Q: What surface does this antibody Fv cover on its target, the small subunit of bacterial exodeoxyribonuclease 7?

Target: MTDLNDVKKNLEDLSFEEQLQRLEEIVEILDDGEAALDEMLALYEEGMQRSHYCREYLEKAEQKVMLIQNS

Starting Fv: VH: EVQLVESGGGVVQPGRSLRLSCAASGFTRRYGISHWVRQAPGKGPEWVAVIIGKRGLTHSADSVKGRFTISRDNSFNTLYLQMNSLGPEDTAVYYCARFDLEVDPDGGIFYQYFWGQGTLVTVSS VL: QSVLTQPPSVSGAPGQRVTISCTGSSSDIGGGSPVHWYQQLPGRAPKLLIFDNNERPSGVPDRFSGSKSGTSASLAITGLQTEDEAYYYCQSLDFSLKEWVFGGGTKVTVL

A: It covers a largely hydrophobic helical face and an acidic turn, target D31 to E34. Heavy CDR-H1 and CDR-H2 hold the turn, CDR-H3 lies across target L23, V27 and M48, and the light chain follows the helix from target D38 to H52. Numbering is sequential along each chain. All structures and outcomes here are computed predictions, plausible but untested by experiment. Each mutant is built from and compared with the reference, the best design so far.

Q: What does heavy R29K/V103H do?

A: Predicted binding is essentially unchanged, and the reference stays. In CDR-H1, K29 gains a salt bridge to target D31 but leaves V27. In CDR-H3, H103 only grazes target E24, whereas valine rested against L23 and E24. The new charge pair may offset the lost hydrophobic contact.

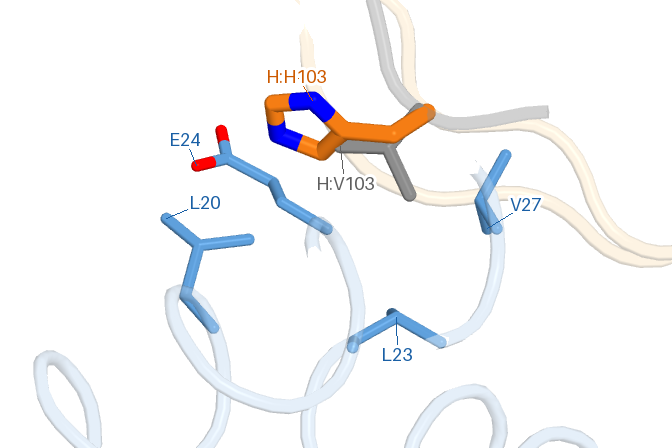
Heavy V103H near target L23 and E24, with the old side chain gray, the new one orange and target residues blue. Throughout, dashed lines are the polar contacts of just the one model drawn; the text follows the consensus of the predictions, so the two can differ.

Q: And heavy I52P with light N54R?

A: This mutant is predicted to bind more weakly and is dropped. Heavy I52 lay against target M40, while light N54 brushed target H52. The mutant cannot be placed reliably, so its contacts are unknown; proline might distort CDR-H2.

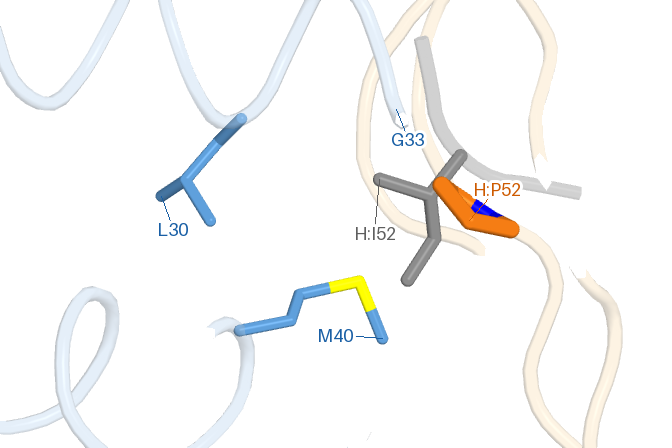
Heavy I52P beside target L30, G33 and M40.

Q: What about heavy I33Y/I52V?

A: Predicted binding is reduced, so the starting design stands. These isoleucines covered target L30, Y44 and M40, and no dependable arrangement emerges without them. Tyrosine may crowd the patch, or valine may fall short of it.

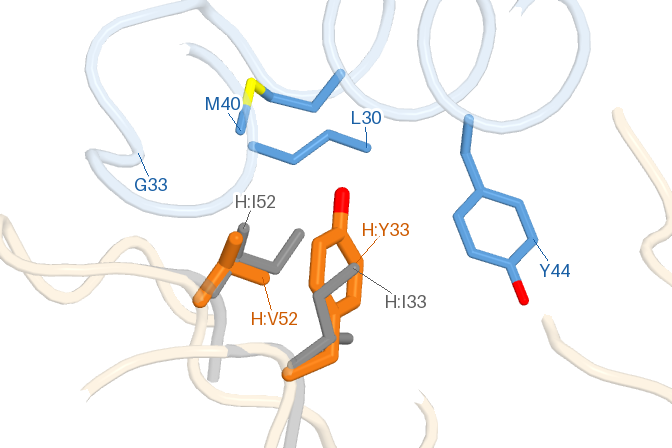
Heavy I33Y/I52V laid onto the reference pose, with target L30, M40 and Y44.

Q: How does heavy I33M with light F95L fare?

A: It is predicted to bind more tightly and becomes the reference. Heavy M33 keeps target Y44 but leaves L30; light L95, in CDR-L3, keeps target L41 and E45 but leaves A42. Heavy L101 also reaches target M48. The new hydrophobic side chains may let the loops settle better, though neither can be credited alone.

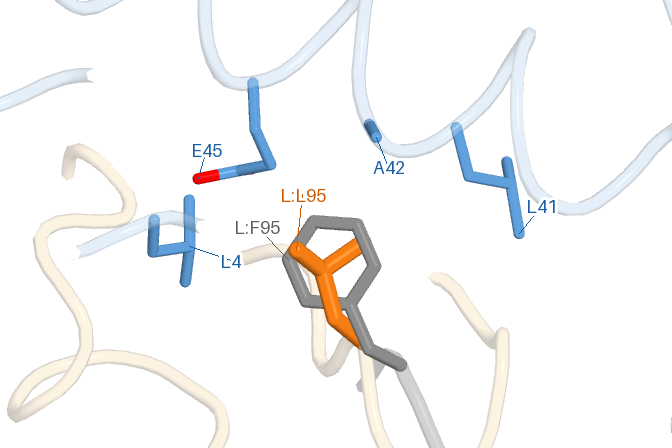
Light F95L among target L41, A42 and E45.

Q: What happens with heavy R30E and light L93A?

A: The modelled interaction gets much weaker, and both are discarded. Heavy R30 lay against target D31, and light L93 against target Y44 and E45. The mutant's position is uncertain, but glutamate could repel D31, and alanine offers far less hydrophobic surface.

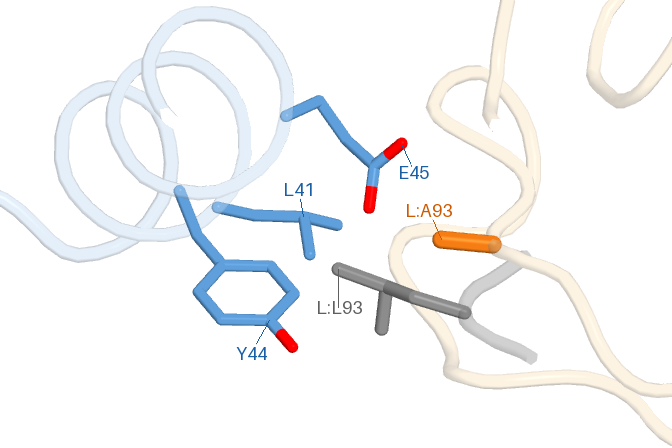
Light L93A facing target L41, Y44 and E45.

Q: And heavy R30S with light N53Q?

A: The pair is predicted to be neutral and is not kept. Heavy S30 loses the arginine's contact with target D31, and heavy G32 loses its backbone hydrogen bond there. Light Q53 skims target H52, where asparagine made no lasting contact. Heavy R30 therefore seems dispensable.

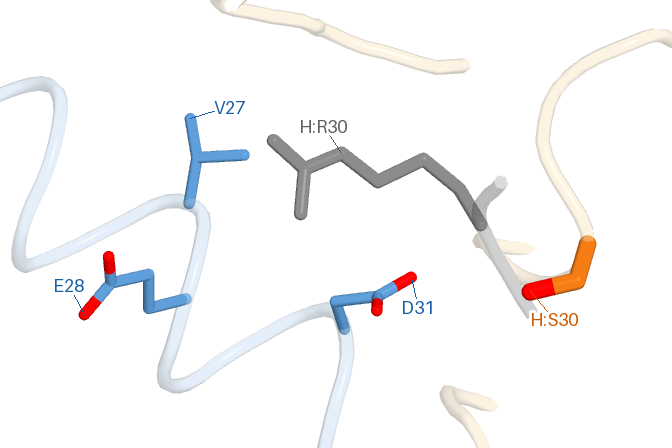
Heavy R30S near target V27, E28 and D31.

Q: What does heavy G53L/Y111F do?

A: Predicted binding is greatly reduced, leaving the reference in place. G53 in CDR-H2 sat lightly against target L30 to G33, while Y111 in CDR-H3 touched target M48 and hydrogen-bonded to S51. No trustworthy pose results. Leucine may not fit beside the turn, and phenylalanine lacks the hydroxyl for that bond.

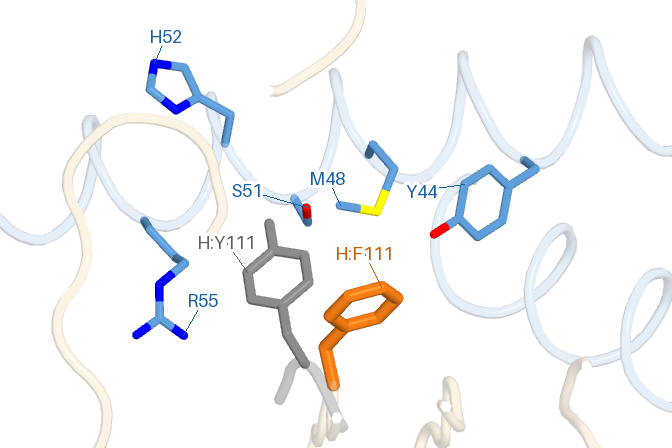
Heavy Y111F laid onto the reference pose, near target M48 and S51.

Q: What about heavy R55G/G107R?

A: It is predicted to bind much more tightly and becomes the reference. G55 in CDR-H2 gives up salt bridges to target D32 and E34 but keeps the backbone hydrogen bond to D32. Heavy position 107 has no persistent contact before or after. Elsewhere in CDR-H3, L101, P105 and F110 gain contacts with target Y44, L20 and R55, respectively. The mutated residues' own contacts do not explain the gain, which may come from altered loop shape.

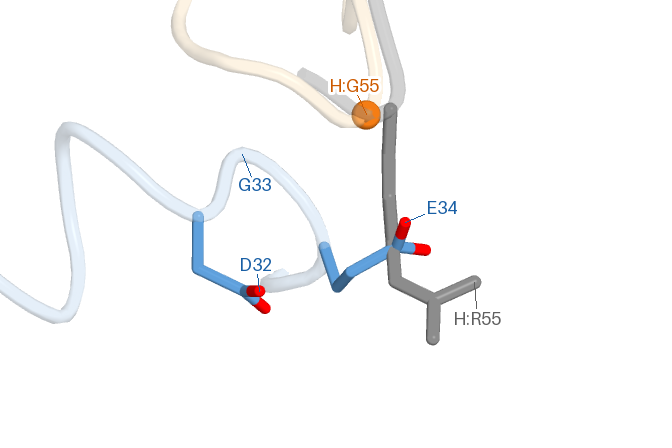
Heavy R55G beside target D32, G33 and E34.

Q: How does heavy Y31D/Y111L compare?

A: It is predicted to be deleterious and is set aside. Heavy Y31 grazed target D31, and aspartate now puts a like charge there, probably causing repulsion. Heavy L111 retains the contact with target M48, but heavy L101 shifts from target Y44 and M48 to L23 and V27.

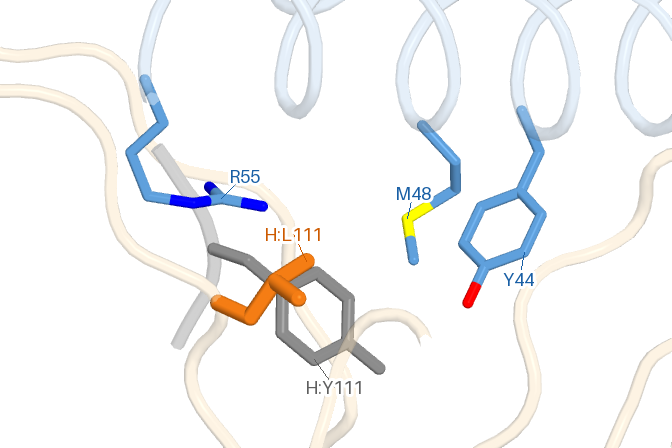
Heavy Y111L with target Y44, M48 and R55.

Q: And heavy G53E with light D52L?

A: The modelled interaction gets far weaker, so neither is retained. Heavy E53 loses touch with the turn, the pose shifts, and backbone hydrogen bonds to target D31 and D32 disappear. Light L52 touches target M48 and H52 but lacks the aspartate's hydrogen bond to H52. Glutamate's size and charge both seem ill suited to the acidic turn.

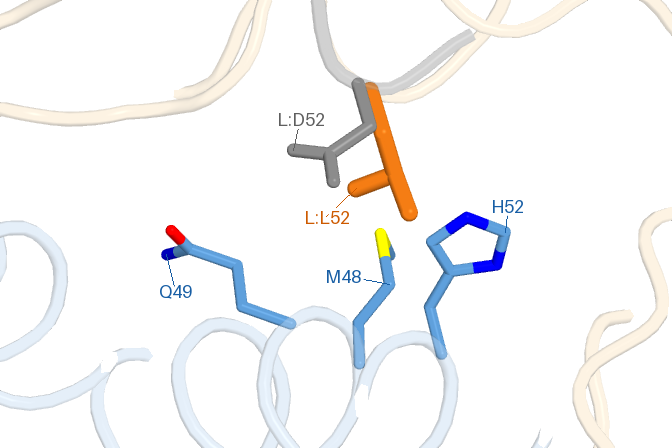
Light D52L near target M48, Q49 and H52, with the old binder laid onto the new pose.

Q: What comes of heavy Y111R with light P34E?

A: Predicted binding is about unchanged, and the reference holds. Both positions still touch target M48. Heavy R111 adds hydrogen bonds to target S51 and the M48 backbone, and light E34 in CDR-L1 bonds to target E45 and Q49. However, light S33 and D52 lose their bonds to target E45 and H52, perhaps cancelling the gains.

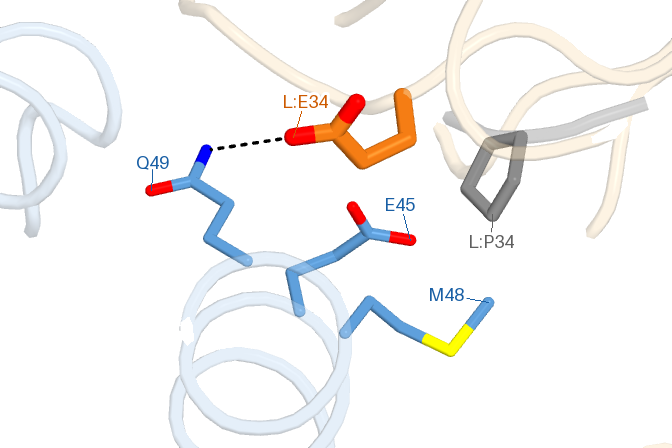
Light P34E beside target E45, M48 and Q49.

Q: What does heavy G53Y/G55R do?

A: This mutant is predicted to bind far more weakly and is dropped. Y53 presses on target L30 and D31, and R55 regains its salt bridge to target E34, but heavy G32 and K54 lose their backbone bonds to target D31. As with leucine and glutamate, bulk at heavy 53 plausibly disrupts the fit around the turn.

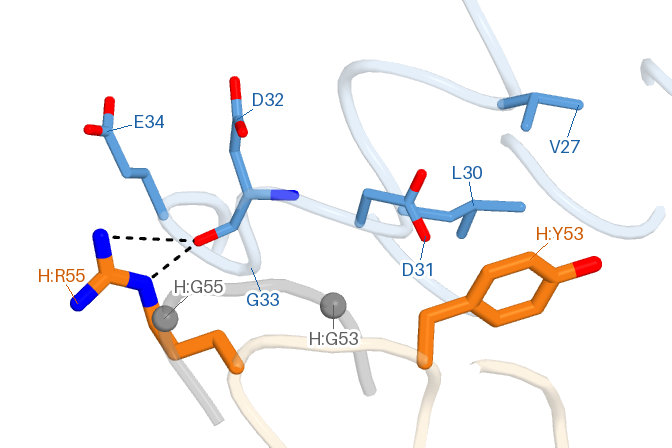
Heavy G53Y/G55R along target L30 to E34.

Q: And heavy I52F/L101R?

A: Predicted binding is reduced, and the reference stays. F52 extends from target M40 to L30 and L37, but R101 finds no stable partner, whereas leucine covered target Y44, G47 and M48. Heavy V103 also leaves target L23 and E24. A charge probably suits this hydrophobic patch poorly, though phenylalanine may contribute to the loss.

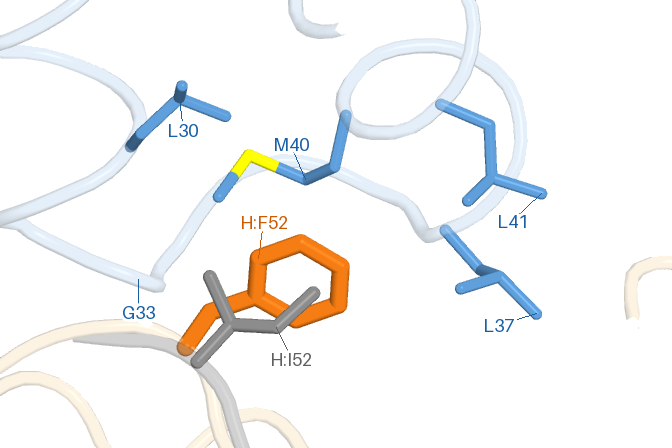
Heavy I52F among target L30, L37 and M40.

Q: How about heavy G55H/L101V?

A: The combination is predicted to be neutral and is not carried forward. H55 keeps the backbone bond to target D32, adds further hydrogen bonds to it and touches E34. The shorter V101 keeps target M48 but loses Y44 and G47. These effects may balance.

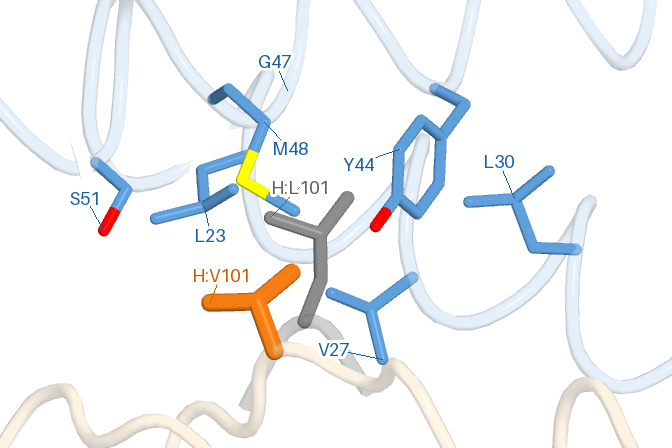
Heavy L101V near target Y44, G47 and M48.

Q: And heavy L57M/L101V?

A: The modelled interaction gets weaker, so the pair is discarded. V101 again reaches only target M48, while M57 in CDR-H2 keeps target L37 but exchanges M40 for A36. Since the previous mutant shares L101V, either methionine costs something here, histidine compensated there, or both.

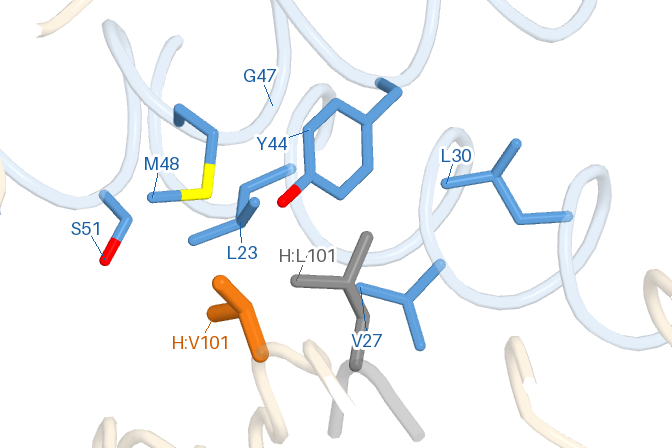
Heavy L101V facing target L23, V27, Y44 and M48.

Q: What happens with heavy Y111V and light P34G?

A: Predicted binding is improved, making this the reference. Heavy V111 still meets target M48, and heavy Y113 joins it. Light G34 trades proline's contact with M48 for a backbone hydrogen bond to target E45, and light G32 bonds to target Q49, although light S33 loses its bond to E45. Together, the smaller residues may let CDR-L1 fit the helix more closely.

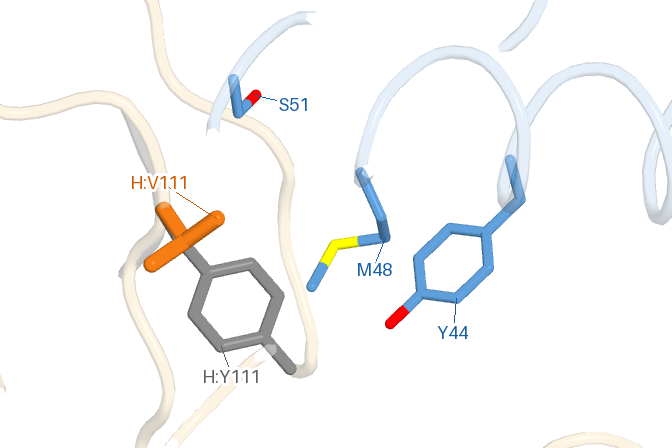
Heavy Y111V beside target Y44, M48 and S51.

Q: Which design is best overall?

A: This latest reference, carrying heavy I33M/R55G/G107R/Y111V and light P34G/F95L. It is predicted to bind much more tightly than the start, with moderate confidence in the modelled interface.

Final Fv: VH: EVQLVESGGGVVQPGRSLRLSCAASGFTRRYGMSHWVRQAPGKGPEWVAVIIGKGGLTHSADSVKGRFTISRDNSFNTLYLQMNSLGPEDTAVYYCARFDLEVDPDRGIFVQYFWGQGTLVTVSS VL: QSVLTQPPSVSGAPGQRVTISCTGSSSDIGGGSGVHWYQQLPGRAPKLLIFDNNERPSGVPDRFSGSKSGTSASLAITGLQTEDEAYYYCQSLDLSLKEWVFGGGTKVTVL

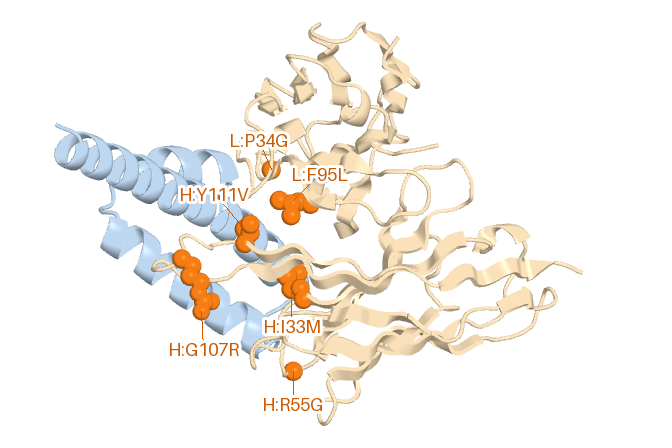
The final complex, with the target pale blue, the binder pale orange and side chains that differ from the start as orange spheres.

Q: What does this target want from a binder?

A: At the acidic turn, the predictions favor a close backbone fit, with heavy G32, K54 and G55 hydrogen-bonding to target D31 and D32. They favor glycine at heavy 53, while salt bridges from heavy 55 appear unnecessary.

On the helices, they favor hydrophobic side chains: heavy M33 on target Y44, heavy I52 and L57 on target M40 and L37, and heavy L101, V103 and F110 around target L23. Light L93, L95 and W100 surround target L41. Near target M48 and E45, they favor the small pair heavy V111 and light G34. Polar contacts complete the site, with light K98 meeting target D38 and light D52 meeting target H52.

The predictions disfavor bulk at heavy 53, acidic residues at heavy 30, 31 or 53, arginine at heavy 101, and the replacements tried for heavy I52. Because the mutations come in pairs, each of these single-position preferences is an inference.